A phenylalanine, set beside a serine at the start of a helix, was the landmark of this site on a carrier domain-containing protein from Gammaproteobacteria. A minibinder of 94 residues was modelled against it and varied by one or two mutations at a time. All structures and effects described here were computed by structure prediction, and none was measured.

Target sequence: MCEKIIAILTTMKPEYEFAKDTELFESGLLDSFDLLVLVSEIEAQLAISIPGEGLVPENFVSPHVIGEYLKTIQG

Starting binder: SSLAEEIREDRREVRQLERALKVIEKFVSYLKNKGPKDPEAKRSALALARSLMRNFLRKVRRVERERPRVRGKARRLRRKLLRIRRDFERAFPQ

Structure prediction before any mutation:
């Protein structure tokens, strides 16, 4: 899961390097529109529907955290 | 670039906006119907929603200005976002 998130991020921002614990928003690497794009790409590429309550910043702090969150909504 | 490439690019831009608007709708709906119980988490989430809507408007207005073939679709998305923002601000005045 985490590796798929890193792949999406690398396509979005090929000028940056992403690791499992990279701080995505506090670092300034991504802005709020990038969050919209990231969520939309996760839903499209991974066939996952992220509920509105899941769209909070703490679920998207790093590729590792995103991957762990996505596991919880898949069951 | 060819005309075919320009049409594909226009379609890609609109599709991205359509998907982004659905994400905003889900988040705003969550905040209106439930939202975080913790006051600081709620304040942070409301600020995020405003930032998302502001940045979406900036992007959709750029598409509306610069891409004539999809201007009508961009205008409809902008109008829908503005309705969402009005309802949001009514529910959560600053």
């Amino acid at each position: 899961m985490c590796e798929k998130i890193i792949a999406i991020l690398t396509t979005m921002k090929p000028e940056y390097e992403f690791a499992k614990d990279t701080e995505l928003f506090e670092s300034g690497l991504l802005d709020s529109f990038d969050l919209l794009v990231l969520v939309s790409e996760i839903e499209a590429q991974l066939a996952i529907s992220i509920p509105g309550e899941g769209l909070v910043p703490e679920n998207f702090v790093s590729p590792h955290v995103i991957g762990e969150y996505l596991k919880t909504i898949q069951g | 670039s060819s005309l075919a490439e320009e049409i594909r690019e226009d379609r890609r831009e609109v599709r991205q906006l359509e998907r982004a608007l659905k994400v905003i709708e889900k988040f705003v709906s969550y905040l209106k119907n439930k939202g975080p119980k913790d006051p600081e988490a709620k304040r942070s989430a409301l600020a995020l929603a405003r930032s998302l809507m502001r940045n979406f408007l900036r992007k959709v207005r750029r598409v509306e200005r610069e891409r004539p073939r999809v201007r009508g679709k961009a205008r409809r998305l902008r109008r829908k976002l503005l309705r969402i923002r009005r309802d949001f601000e009514r529910a959560f005045p600053q």

The binder's first helix laid Ala20, Val23, Ile24 and Phe27 over a nonpolar patch formed by target Leu36, Val39 and Leu55, while its Lys26 paired with target Glu43. From the second helix, Ser51 and Asn55 hydrogen-bonded to target Ser32, and Lys59 rested against the landmark phenylalanine, Phe33. Each variant was made from, and compared with, the best design so far, called the reference.

R19A+K26L was expected to be a weaker binder than the start. Binder Lys26 had formed a salt bridge with target Glu43 and a hydrogen bond to the backbone of target Ile50, and leucine could supply neither. Ala19 hardly reached target Ser40, where the arginine had lain. The cost could not be assigned to either mutation alone, and both were dropped.

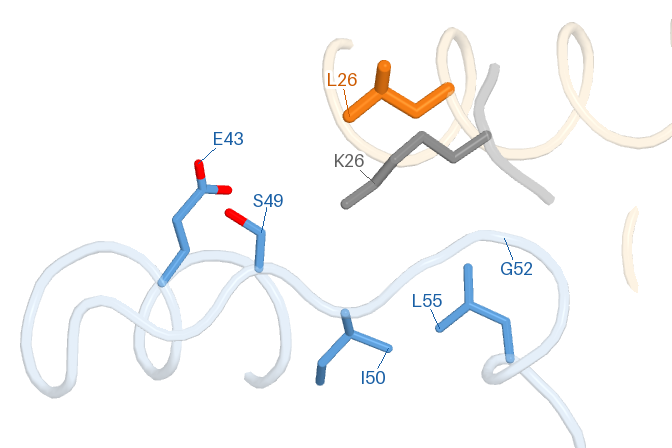
K26L near target Glu43 and Ile50, with the old side chain in gray, the new one in orange and target residues in blue. In every panel, a dashed line is a polar contact in that particular model; only those that persist from model to model count as bonds in the text.

A20L left predicted binding about the same. Alanine had touched only target Leu36, whereas leucine also reached Phe33 and Val37. However, binder Gln16, Arg19 and Leu52 each gave up contact, suggesting that the extra bulk merely redistributed the packing. Alanine stayed.

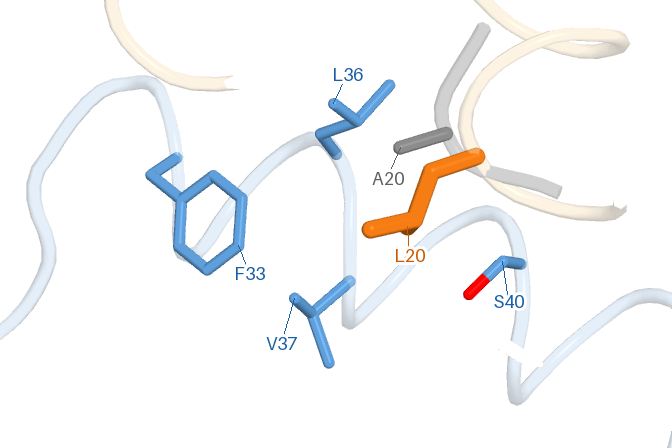
A20L among target Phe33, Leu36 and Val37.

N55D was predicted to stabilize the complex and became the reference. Both side chains hydrogen-bonded to target Ser32, so the contacts alone did not explain the gain. A carboxylate may have been the better acceptor here, since the amino end of a helix, where Ser32 sat, generally welcomes negative charge.

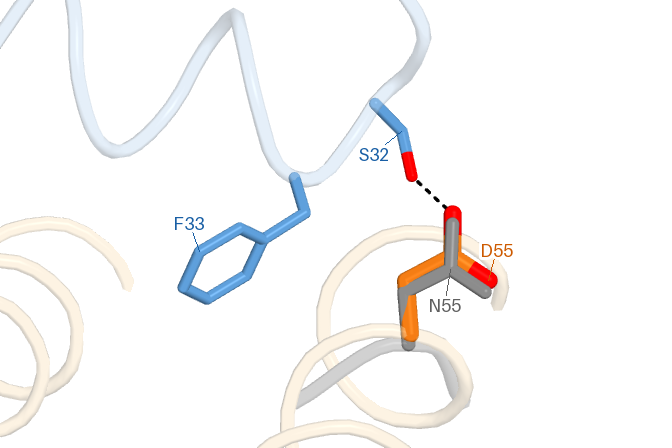
N55D beside target Ser32 and Phe33.

With K34H, in a binder loop, predicted binding was essentially unchanged. The lysine had only grazed target Glu53, and histidine found no lasting partner. The position appeared peripheral, and the mutation was not kept.

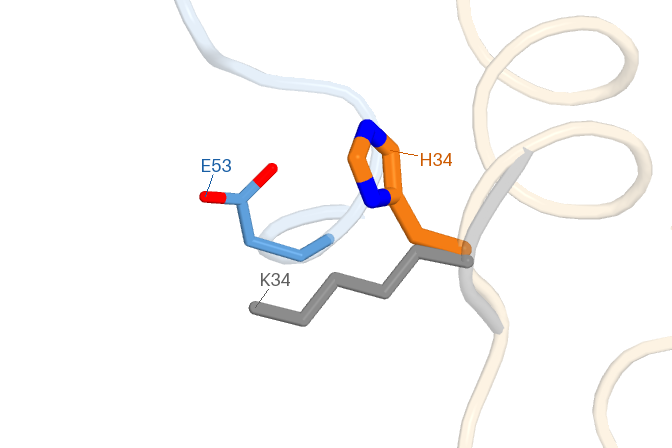
K34H with target Glu53.

F56W+K59E, on the second helix, was expected to help, and both mutations were carried forward. Phe56 had scarcely met target Phe33 and Leu36, but the larger tryptophan settled against both. Glu59 lay along Phe33 as the lysine had. Binder Asp55 now also met that ring, and binder Ser51 gained a backbone hydrogen bond with target Ser32. Fuller nonpolar packing was a plausible cause, although the charge reversal could also have contributed.

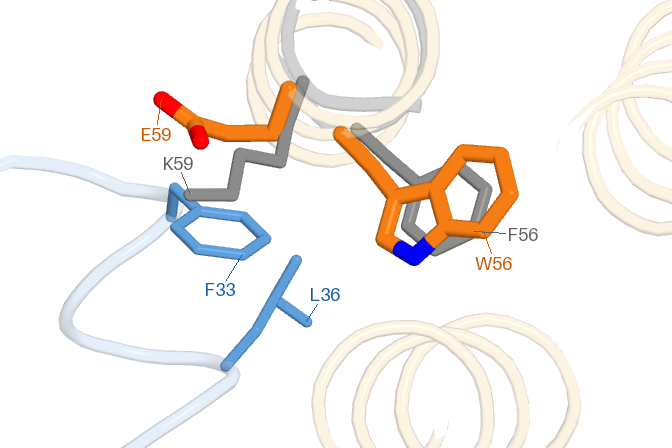
F56W+K59E next to target Phe33 and Leu36.

D55P+E59R reduced predicted binding and was set aside. Both new residues still touched target Phe33, but the hydrogen bond from position 55 to target Ser32 was gone. Proline also lacks the amide hydrogen that a helix needs, so it may have strained the binder. The arginine's share of the effect was unresolved.

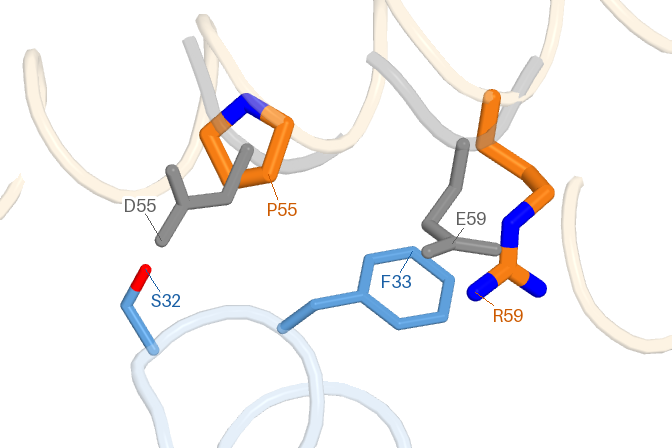
D55P+E59R with target Ser32 and Phe33.

L48F+E59L was predicted to destabilize the complex severely, so the reference stood. Phe48 kept the leucine's contact with target Pro57 and added Leu35, while Leu59 remained on target Phe33. Yet binder Ser51 lost its backbone hydrogen bond with target Ser32, and binder Asp55 drew away from target Asp31 and Phe33. The second helix may have shifted, through either mutation or both.

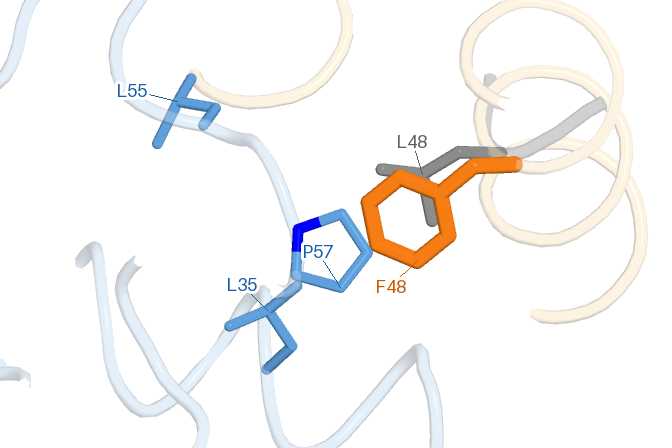
L48F near target Leu35, Leu55 and Pro57.

Q16W+K26R, on the first helix, was expected to hurt and was not adopted. Arginine preserved the lysine's links to target Glu43 and Ile50. Trp16 stayed on target Val37, exchanged Phe33 for Met12 and hydrogen-bonded to Glu41. Elsewhere, binder Asp55 parted from target Phe33. Poorer coverage of that ring may have mattered, but the contacts gave no clear explanation.

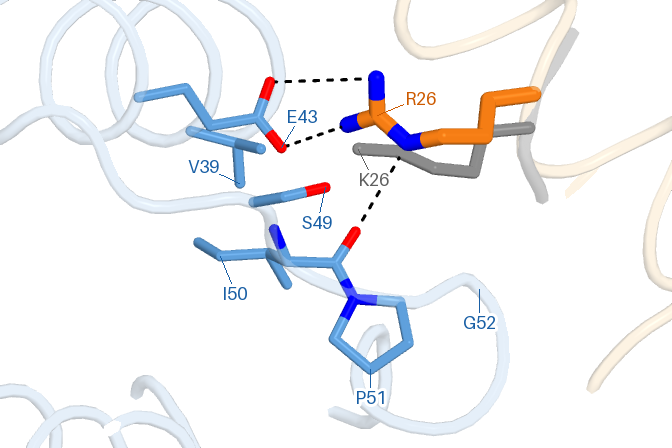
K26R with target Val39, Glu43 and Ile50.

D55L was expected to be a much weaker binder, and aspartate was retained. Leucine lay against target Ser32 and Phe33 but could not hydrogen-bond to the serine, and the backbone bond from binder Ser51 also disappeared. The mutation did remove a negative charge close to target Asp31, so the polar bonding was apparently worth more than any relief from repulsion.

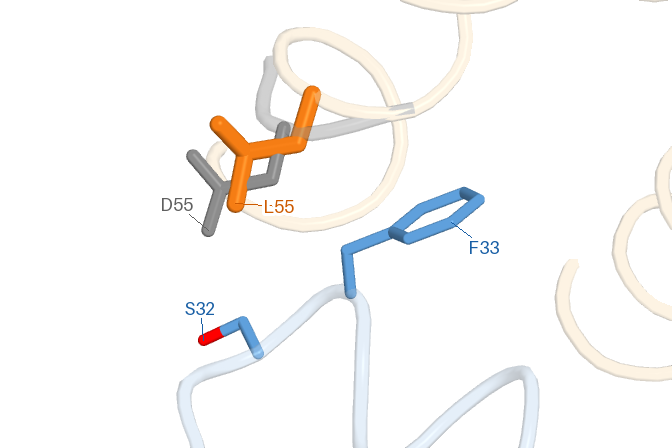
D55L beside target Ser32 and Phe33.

R19G improved predicted binding and joined the reference. Arginine had rested on target Ser40 and, in the reference model, formed a salt bridge with Glu41, whereas glycine only brushed Ser40. Binder Phe27 gained contact with target Gly52, but several other interactions lapsed. These changes did not account for the improvement, though removing a long side chain may have let the first helix sit differently.

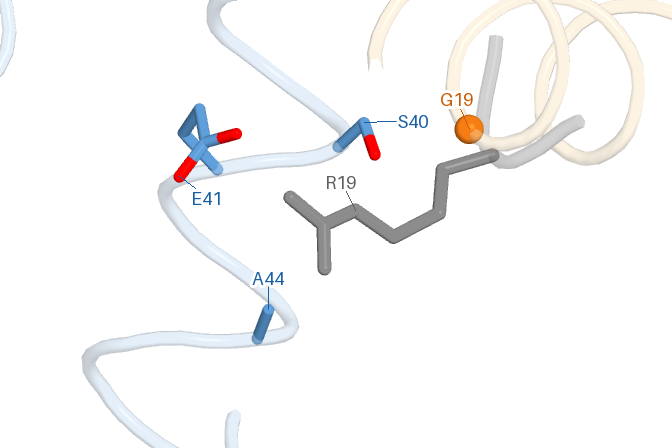
R19G near target Ser40, Glu41 and Ala44.

A47E made no appreciable difference to predicted binding and was left out. Neither residue at this position on the second helix engaged the target consistently, so the added charge presumably had little to act on.

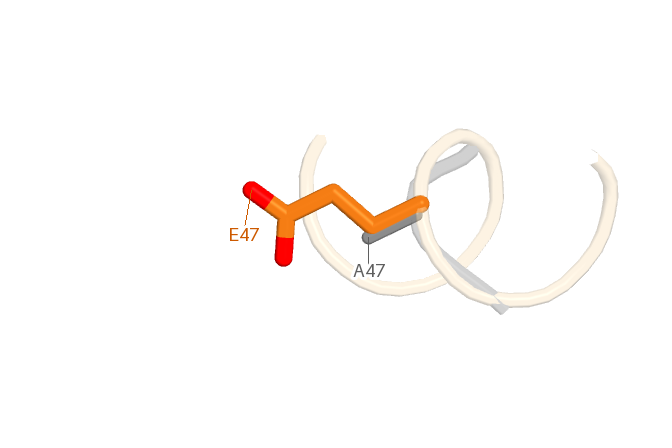
A47E, with no target residue close enough to be drawn.

E18R+F27H was expected neither to help nor to hurt. Position 18 stayed clear of the target. His27 kept the phenylalanine's contact with target Leu55 and replaced its packing against target Gly52 with a hydrogen bond to that residue's backbone. The exchange seemed roughly even, and the reference was kept.

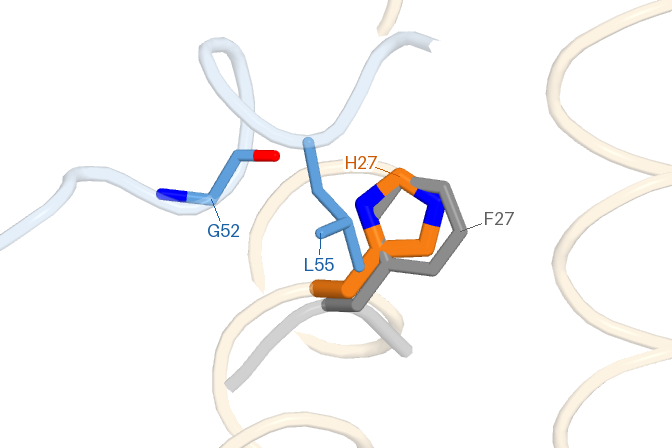
F27H with target Gly52 and Leu55.

For V23P+D55L, predicted binding fell sharply, and the pair was discarded. Pro23 still touched target Leu36 and Val39 but lost the valine's contact with Ser40, and it may have distorted the first helix. Leucine again removed the hydrogen bond to target Ser32. Because D55L alone had already been very costly, no separate penalty could be established for the proline.

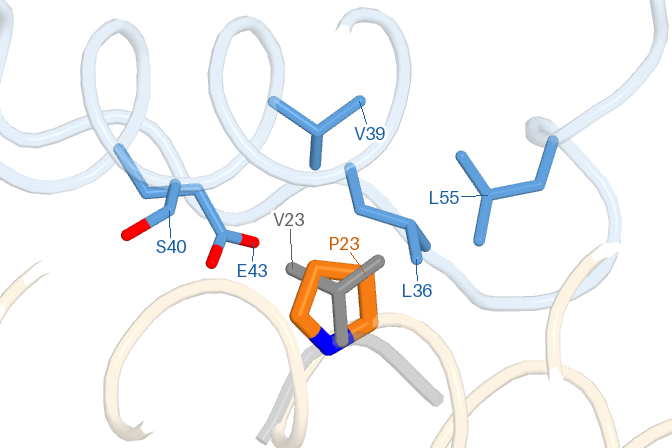
V23P among target Leu36, Val39 and Ser40.

W56Y was predicted to bind about as well as the reference, which kept its tryptophan. Tyrosine covered the same target residues, Phe33 and Leu36, suggesting that either large aromatic side chain could span this surface.

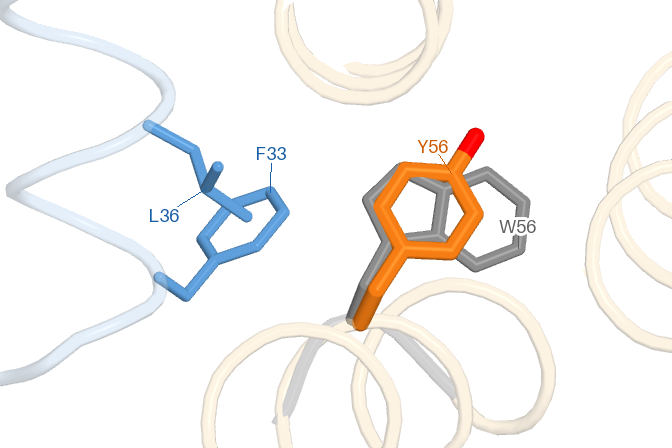
W56Y next to target Phe33 and Leu36.

K26V left the predicted stability of the complex roughly unchanged. Valine gave up both the salt bridge to target Glu43 and the hydrogen bond to target Ile50, making only glancing contact with Ile50 and Gly52. Exposed polar interactions compete with water, which might explain why these seemed dispensable. Lysine stayed, but the result cautioned against blaming its loss alone for the outcome of R19A+K26L.

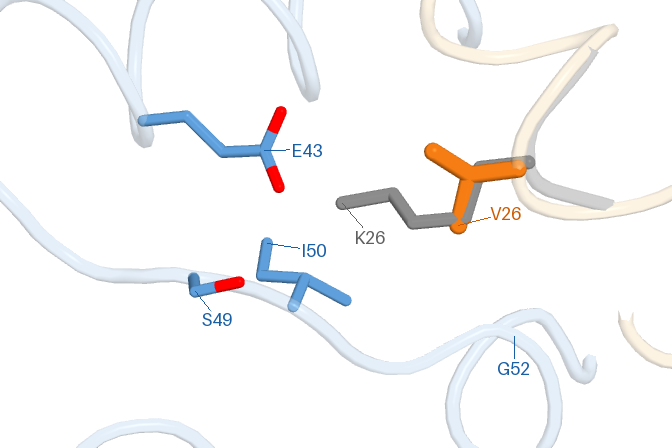
K26V near target Glu43, Ile50 and Gly52.

F27L had a neutral effect on predicted binding and was not taken up. Leucine held on to target Leu55 but not Gly52, while binder Val23 and Lys26 picked up contacts with those target residues, respectively. The neighbours may thus have compensated for the missing ring.

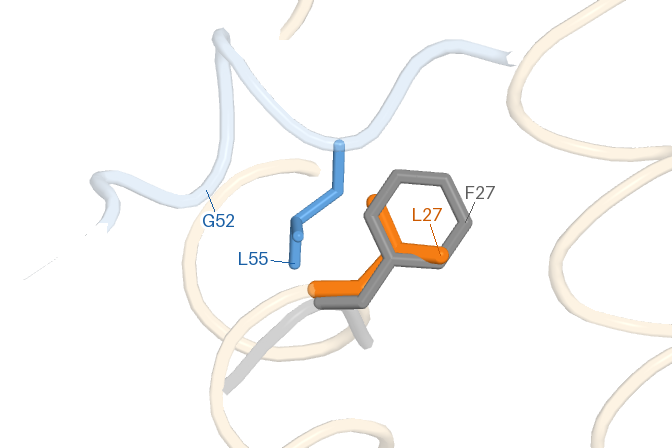
F27L with target Gly52 and Leu55.

The best design of the series carried R19G+N55D+F56W+K59E. It was expected to be a far stronger binder than the start, and its interface was modelled with confidence.

Final binder: SSLAEEIREDRREVRQLEGALKVIEKFVSYLKNKGPKDPEAKRSALALARSLMRDWLREVRRVERERPRVRGKARRLRRKLLRIRRDFERAFPQ

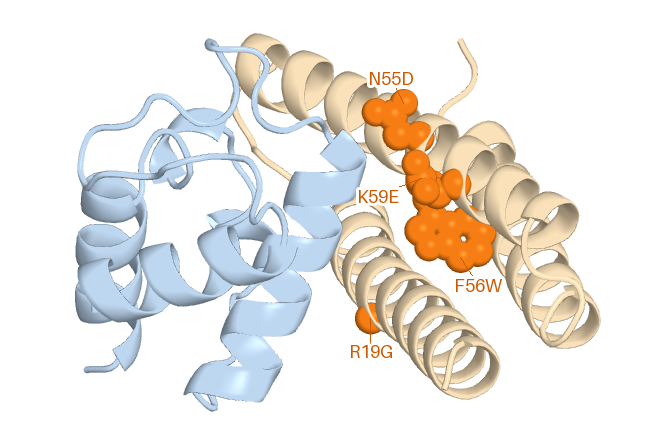
The whole final complex, with the target in pale blue, the binder in pale orange and the side chains that differ from the start as orange spheres.

The predictions most clearly favored aspartate at binder position 55, hydrogen-bonded to target Ser32 alongside binder Ser51, despite the nearby target Asp31. They also favored tryptophan or tyrosine at 56 over target Phe33 and Leu36, accompanied by glutamate at 59. Binder Ala20, Val23, Ile24 and Leu52 supplied nonpolar packing around target Leu36, with no benefit from enlarging position 20. Glycine was preferred to arginine at 19, while position 26 tolerated valine and position 27 accepted histidine or leucine against target Leu55. The clearest thing to avoid was a nonpolar residue at binder position 55. Prolines in the interface helices, bulkier residues at 16 or 48 and replacement of Glu59 were also disfavored, although each was tested only alongside another mutation.